# Fitting a minibinder to a Lysinibacillus phage tail assembly protein

The starting design is a 73-residue minibinder with three helices, sitting against a phage tail assembly protein from Lysinibacillus mainly through its second and third. Every structure and change in binding described here is computed rather than measured.

Target: MGKKEIKQVEVINENRLEKVFNEEGLENVIPLKRPVIFDGETFNEIVLDFEDMTGTDIEKAEAQFNAENPQNSLVMVKEMSKPFLAIVAAKAAKVHVDLIRSLSAPDYAKITTRTSFFLLSGK

Starting design: SSSSLSREEIEAEAKRYIEEAKAKAKSTGASPEDVALVQSFAEMYADNIDSLDDKDLVQSLKPAQKLYYRIAQ

Computed backbone of the complex, before any changes:
């Protein structure tokens, strides 16, 4: 009796998910909890434009990742690697990766987490 | 609106996909790459869930679902 009633979560379907996605709207602009100054410019937000990214951008991010540390070529799951995610996020935002890596820990975590969602789902 | 998803519903759905993906990976002998992906996603989710805002939580559903279907093939 009791355990079967917990399965009501299965009722959430792709139509409801897609509607929530559309109503939540803009995911490209990420306000920073702690603004950063980089190269004399103040950043209060990071704009992640994943829709303009190409396969070449991803290949370049992989090349940069491997070049940063020779052992990075052994990473099986780059999609969950913070150093790789930082490079991809920098390309999506059209900023230097050092800016992304200079963010406060909470802002860095938010940026890299959203980048992983893009890599896993294409959104 | 009456069709709005609560935070609790979204979290429960994502956790369900993650746990089912983990169970499926064990039962089918999934590739080392897929096992690592599932485990890494589960750890990221558990570590960050309380700090995810509503938009991030909603956006976690699609990758959680795709992870499950990737394993379930």
């Amino acid at each position: 009796m009791g355990k079967k009633e917990i399965k009501q979560v299965e009722v959430i379907n792709e139509n409801r998910l897609e509607k929530v996605f559309n109503e939540e709207g803009l995911e490209n602009v990420i306000p920073l909890k702690r603004p950063v100054i980089f190269d004399g410019e103040t950043f209060n937000e990071i704009v992640l434009d994943f829709e303009d990214m190409t396969g070449t951008d991803i290949e370049k991010a992989e090349a940069q990742f491997n070049a940063e540390n020779p052992q990075n070529s052994l990473v099986m799951v780059k999609e969950m690697s913070k150093p790789f995610l930082a490079i991809v996020a920098a390309k999506a935002a059209k900023v230097h990766v050092d800016l992304i890596r200079s963010l406060s820990a909470p802002d860095y975590a938010k940026i890299t987490t959203r980048t992983s969602f893009f890599l896993l789902s294409g959104k | 609106s009456s069709s709005s998803l609560s935070r609790e519903e979204i979290e429960a759905e994502a956790k369900r996909y993650i746990e089912e993906a983990k169970a499926k990976a064990k039962s089918t002998g999934a590739s080392p790459e897929d096992v690592a992906l599932v485990q890494s996603f589960a750890e990221m989710y558990a570590d960050n869930i309380d700090s995810l805002d509503d938009k991030d939580l909603v956006q976690s559903l699609k990758p959680a679902q795709k992870l499950y279907y990737r394993i379930a093939q």

Binder Leu37, Phe41, Met44 and Pro63 cover a hydrophobic patch that includes target Val77, Met80, Phe117 and Leu120. Beside it, binder Asp53 and Asp56 form salt bridges with target Lys110 and Arg114, while the binder's N-terminal tail rests near target Ile12.

## Around the hydrophobic patch

What does A12V+K55W do to binding? Prediction: it greatly impairs binding. Binder Ala12 originally packs against target Val9, and binder Lys55 grazes target Glu24. The bulkier pair yields no reliable pose, so contacts cannot tell us which edit is responsible.

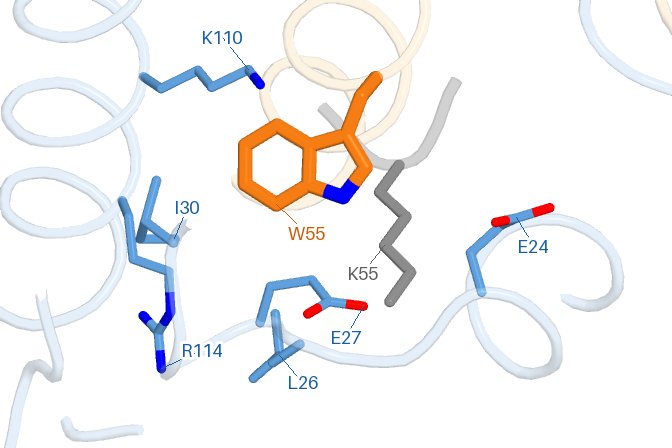
K55W near target Glu24, Glu27 and Arg114, with the old side chain gray, the new one orange and target residues blue. Throughout, dashed lines are the polar contacts of just the one model drawn; the discussion ignores those that don't recur across predictions.

Would E33L+D56W mature affinity? Prediction: no, it erodes affinity sharply. Binder Glu33 starts against target Met76, and binder Asp56 pairs with target Arg114. No convincing complex emerges, plausibly in part because tryptophan cannot make that salt bridge.

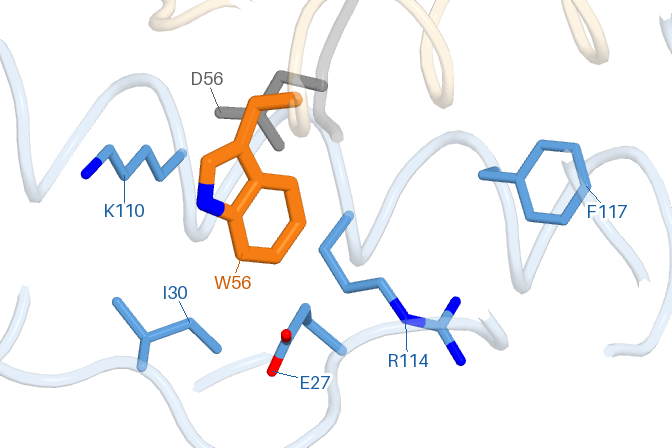
D56W near target Lys110, Arg114 and Phe117.

What's the likely effect of M44L+K55P+P63L? Prediction: a large loss in binding, with no dependable pose. Binder Met44 and Pro63 both contact target Phe117, so the central packing may be disturbed, while a proline at 55 could constrain the start of helix 3.

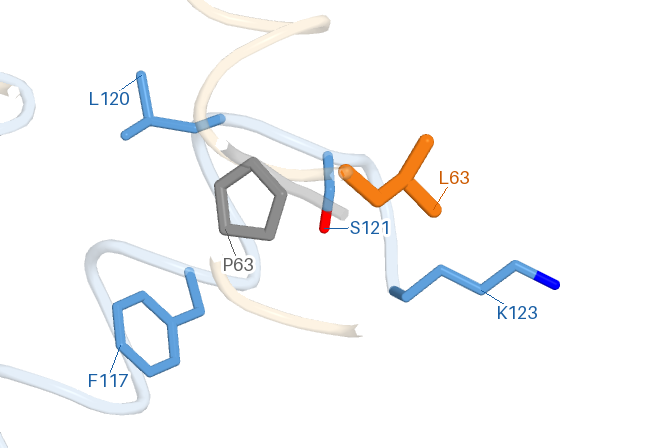
P63L overlaid on the earlier pose, near target Phe117, Leu120 and Ser121.

Is L5M+S40L deleterious to binding? Prediction: yes, severely. Binder Leu5 initially nestles against target Ile12, Arg16 and Val20, and binder Ser40 against target Met80. Leucine may crowd the serine's small space, but the new pose is too uncertain to tell.

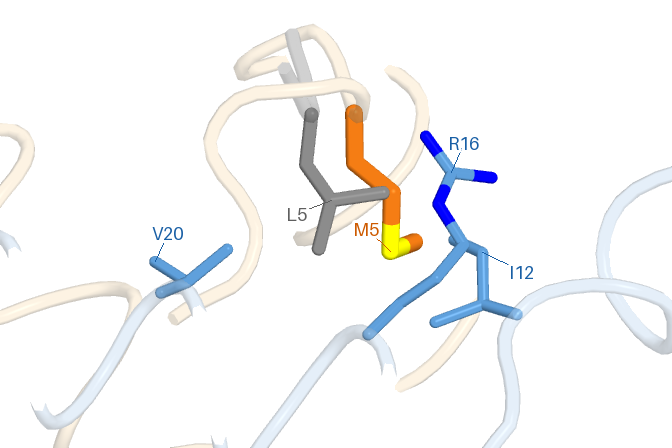
L5M overlaid on the earlier pose, near target Ile12, Arg16 and Val20.

## The charged edges

How does N48D+K55R affect binding? Prediction: it leaves binding essentially unchanged. Two marginal positions gain salt bridges, binder Asp48 with target Lys82 and binder Arg55 with target Glu27. The arginine also approaches the like charge of target Arg114, which may offset the benefit.

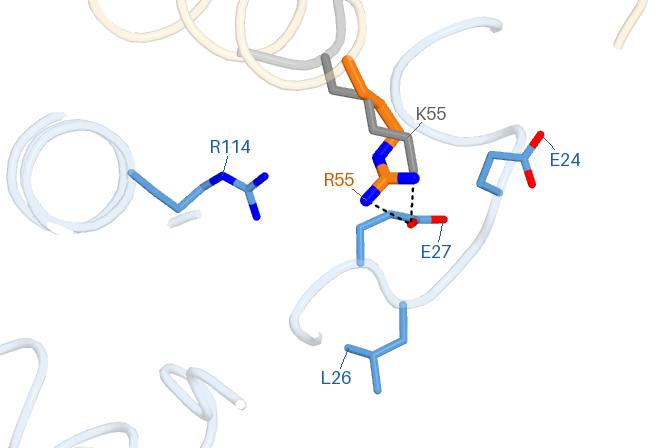
K55R near target Glu24, Glu27 and Arg114.

Would E33R+L37Y+L52Y count as affinity-maturing? Prediction: no, affinity stays about flat. Binder Arg33 adds a salt bridge to target Glu79, and the tyrosines newly reach target Met80 and Phe117. However, the pose shifts and binder Phe41 loses target Phe117, suggesting an even trade.

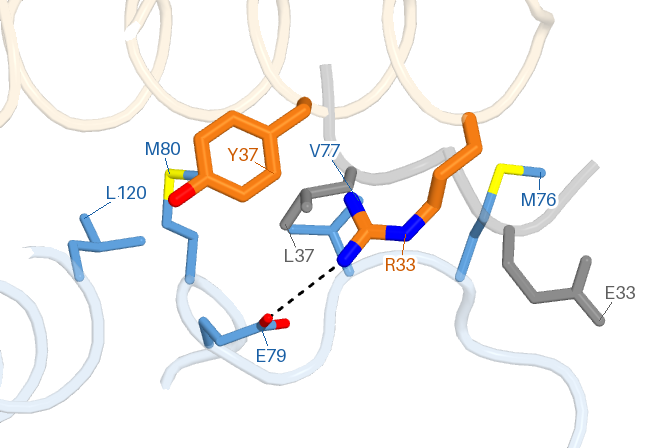
L37Y and E33R near target Met76, Val77, Glu79 and Met80.

What should we expect from L5M+K55Y+L61K? Prediction: a large gain in binding. Where binder Lys55 made only glancing contact, the broad tyrosine ring lies against target Leu17, Phe21, Glu27 and Arg114. Binder position 61 trades packing with target Leu17 for a salt bridge to target Glu14. In the shifted pose, binder Met5 forms a backbone hydrogen bond with target Ile12 in place of the leucine's packing. Any of these could contribute, and all three edits enter the working design.

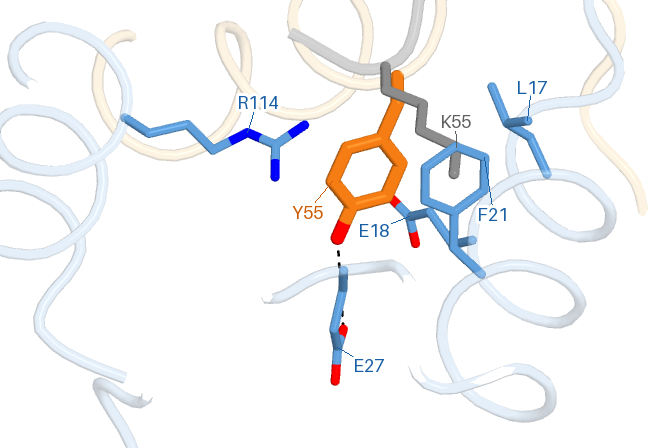
K55Y near target Leu17, Phe21, Glu27 and Arg114, with the old binder overlaid on the new pose.

Does P32M+V58N+K66W harm binding? Prediction: yes, badly. Binder Pro32 skims target Met76, binder Val58 lies against target Glu14 and Glu18, and binder Lys66 meets target Ser121. The candidate has no credible pose, leaving the cause unresolved.

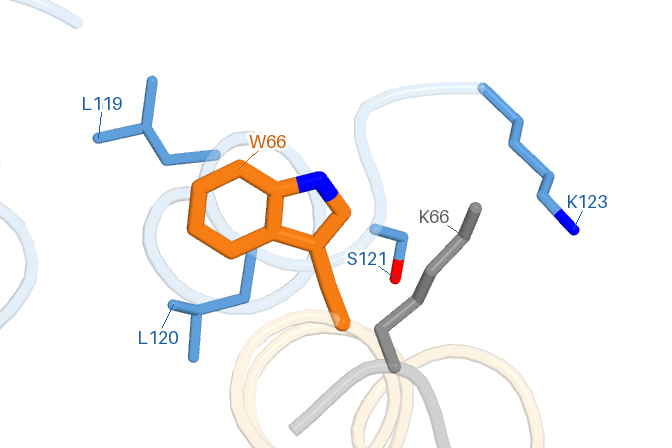
K66W overlaid on the earlier pose, near target Leu120, Ser121 and Lys123.

## The N-terminal tail and the helical face

What does S2T+E33D do to binding? Prediction: it impairs binding greatly. Binder Thr2 loses the serine's faint contacts, and the shorter Asp33 scarcely reaches target Met76. The pose shifts and binder Ser1, Ser3 and Met5 lose their backbone hydrogen bonds to the target, which may explain why conservative edits cost so much.

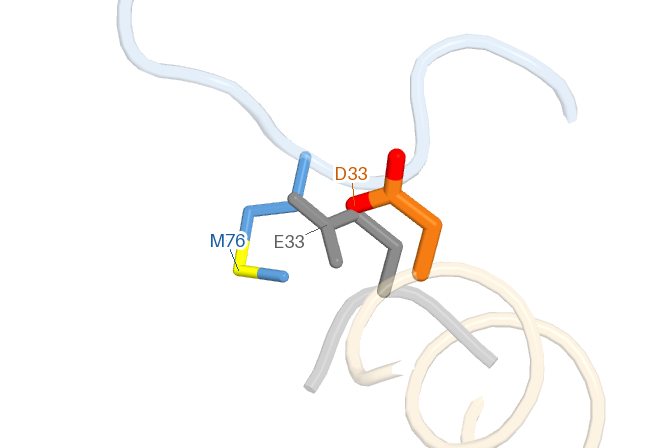
E33D beside target Met76.

Does S4M+M5T+K62R mature affinity? Prediction: no, affinity holds roughly level. Binder Met4 packs more fully against target Val11 through Asn13, and binder Arg62 keeps the bridge to target Glu18 while nearing target Lys123. Binder Ser1 and Ser3 lose their hydrogen bonds, but Thr5 preserves the backbone bond to target Ile12, perhaps the more important one.

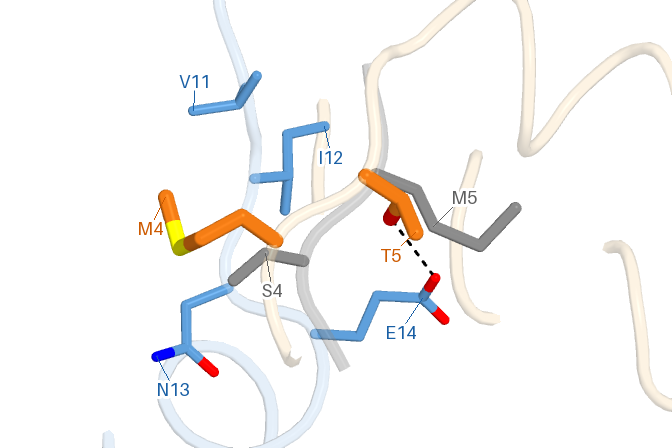
M5T and S4M along target Val11, Ile12, Asn13 and Glu14.

What's the likely effect of S4P+N48Q+P63Q? Prediction: a steep loss in binding, without a trustworthy pose. Binder Ser4 and Asn48 make little contact beforehand, whereas Pro63 covers target Phe117 and Leu120. Polar glutamine may suit that greasy surface poorly, and proline may restrict the tail.

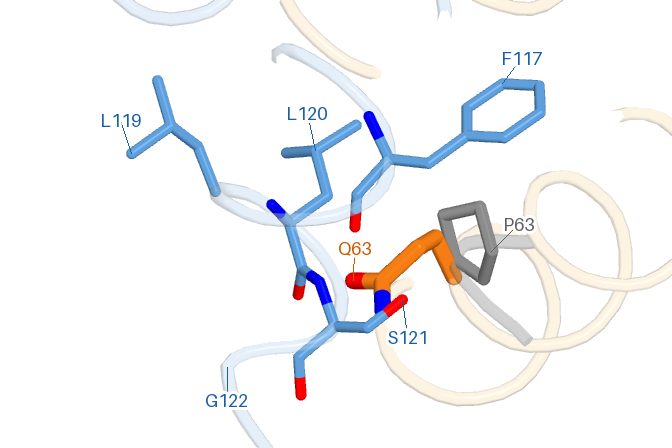
P63Q overlaid on the earlier pose, near target Phe117 and Leu120.

Is S1M+A36G+K66N deleterious? Prediction: yes, strongly. Binder position 66 exchanges packing against target Ser121 for a hydrogen bond to target Leu120's backbone. Binder Gly36 stays marginal and could loosen its helix. The pose shifts and the tail's backbone bonds disappear, including the one at position 1, a plausible source of the loss.

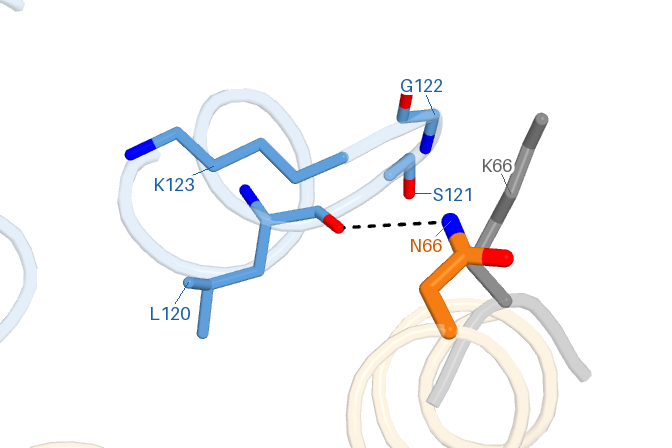
K66N near target Leu120 and Ser121.

How does S3E+E33Y+S60A affect binding? Prediction: it impairs binding. Binder Tyr33 adds contacts with target Val77 and Glu79, and binder Ala60 stays against target Phe117. Yet the pose moves and binder positions 1, 3 and 5 lose their backbone bonds, apparently outweighing those gains.

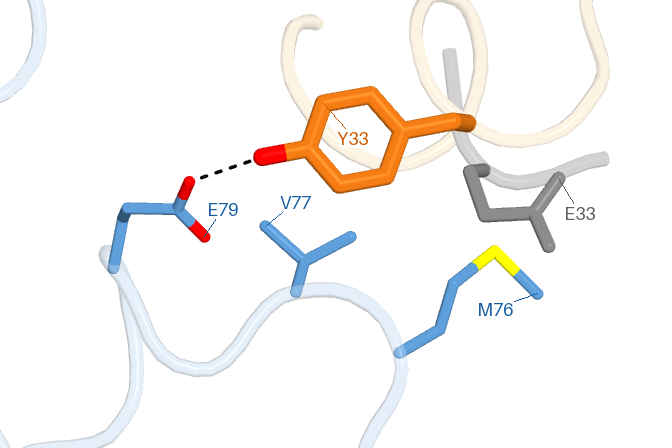
E33Y near target Met76, Val77 and Glu79.

Would F41I+L52I mature affinity? Prediction: no, it erodes affinity drastically, leaving no reliable pose. Binder Leu52 only brushes target Thr113, but binder Phe41 spans target Met80, Phe117 and Leu120. Losing that ring is the likelier cause, although neither edit is tried alone.

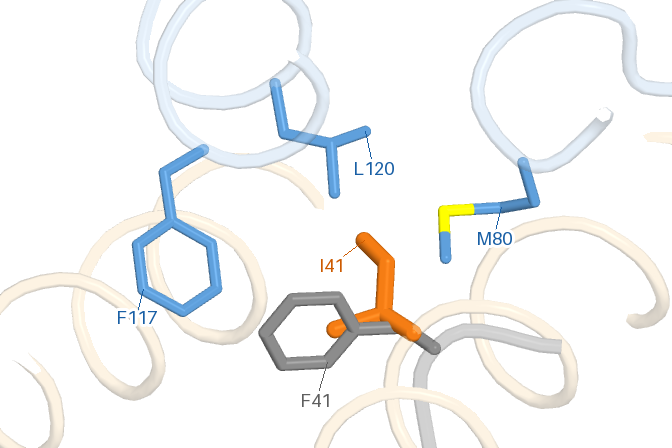
F41I overlaid on the earlier pose, near target Met80, Phe117 and Leu120.

What is likely to follow from S2I+S4G+N48E? Prediction: a large loss in binding. All three original residues touch the target only lightly, and the candidate has no clear pose. The contacts do not explain this result.

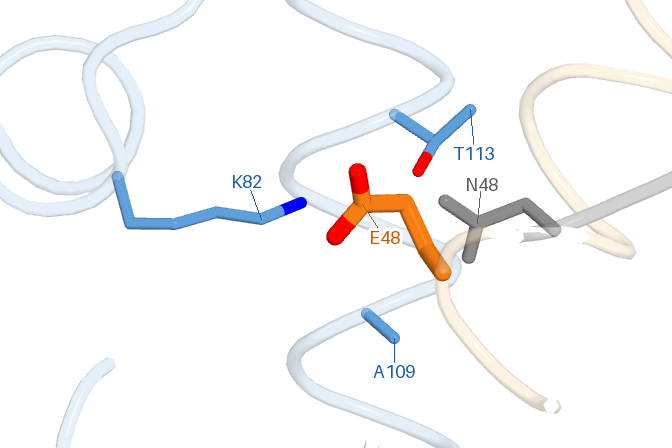
N48E near target Lys82, Ala109 and Thr113.

Is S4G+P63V deleterious? Prediction: no, it is advantageous. Binder Gly4 remains peripheral, and Val63 keeps the proline's contacts with target Phe117 and Leu120. Binder Asp53 and Asp56 now each bridge to both target Lys110 and Arg114, although binder Ser1 and Ser3 lose their hydrogen bonds. Valine may help by restoring a backbone NH to helix 3 while staying nonpolar, but its effect is not isolated. Both edits join the working design.

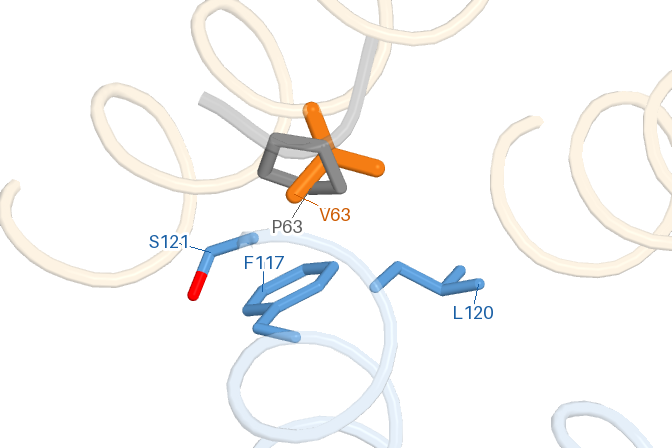
P63V near target Phe117, Leu120 and Ser121.

## The acidic turn into helix 3

What does R7S+E33L+D53H do to binding? Prediction: it severely impairs binding, and the pose becomes uncertain. Beforehand, binder Arg7 grazes target Glu10 and Ile12, and binder Glu33 meets target Met76. A mostly neutral histidine probably cannot replace binder Asp53 between two positive target residues.

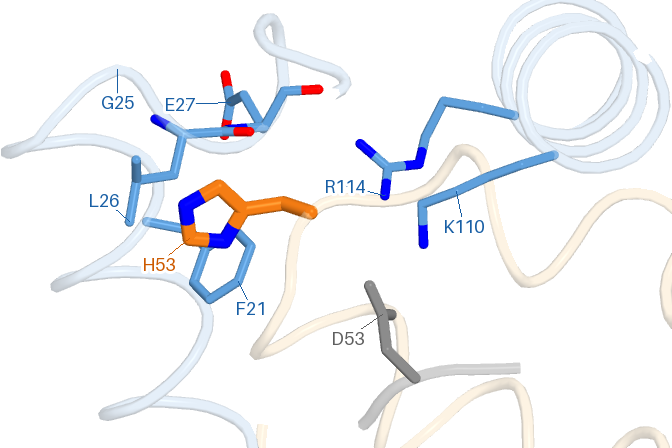
D53H overlaid on the earlier pose, near target Lys110 and Arg114.

Is I10H+L52I+D56E affinity-maturing? Prediction: no, it erodes affinity heavily. Binder His10 still meets target Ile12, binder Glu56 keeps both salt bridges, and Ile52 loses only a faint contact. However, the pose shifts, breaking binder Met5's backbone bond and parting binder Phe41 from target Met80. Preserving charge seems insufficient when the geometry changes.

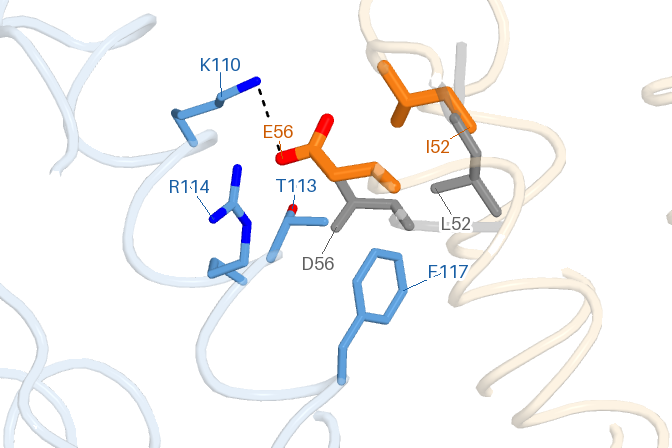
D56E and L52I near target Lys110, Thr113, Arg114 and Phe117.

What's the likely effect of I10V+P32L+D53G? Prediction: a major loss in binding, with no convincing pose. Binder Ile10 starts against target Ile12, and binder Pro32 lightly touches target Met76. Glycine removes the carboxylate that pairs with target Lys110 and Arg114, a reasonable suspect among the three edits.

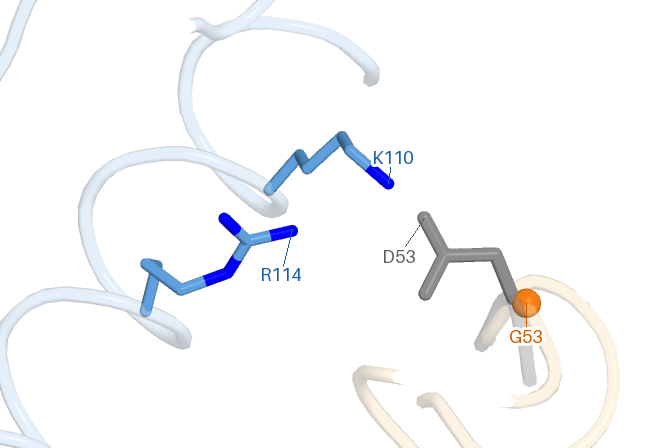
D53G overlaid on the earlier pose, near target Lys110 and Arg114.

## The whole interface

The best design carries S4G+L5M+K55Y+L61K+P63V. Its interface is modelled with confidence, and it is predicted to bind far better than the start.

Final design: SSSGMSREEIEAEAKRYIEEAKAKAKSTGASPEDVALVQSFAEMYADNIDSLDDYDLVQSKKVAQKLYYRIAQ

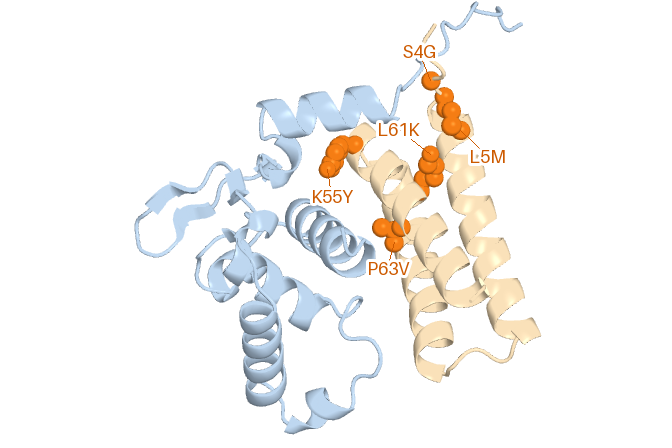
The final complex, with the target pale blue, the binder pale orange and side chains that differ from the start as orange spheres.

The predictions favor a nonpolar center, with binder Leu37, Phe41, Met44 and Val63 covering target Val77, Met80, Phe117 and Leu120. Around it they favor complementary charges: aspartates at binder 53 and 56 for target Lys110 and Arg114, and positive side chains at binder 61 and 62 for target Glu14 and Glu18. The favored combination also includes tyrosine at binder 55, against target Phe21, and a backbone hydrogen bond from binder 5 to target Ile12, which either methionine or threonine can supply.

Because edits always come in groups, warnings about single positions remain inferences. The predictions argue against removing the binder's ring at 41, putting a polar side chain at 63, neutralizing 53 or 56, or gaining peripheral contacts at the expense of the tail's hold on target Ile12.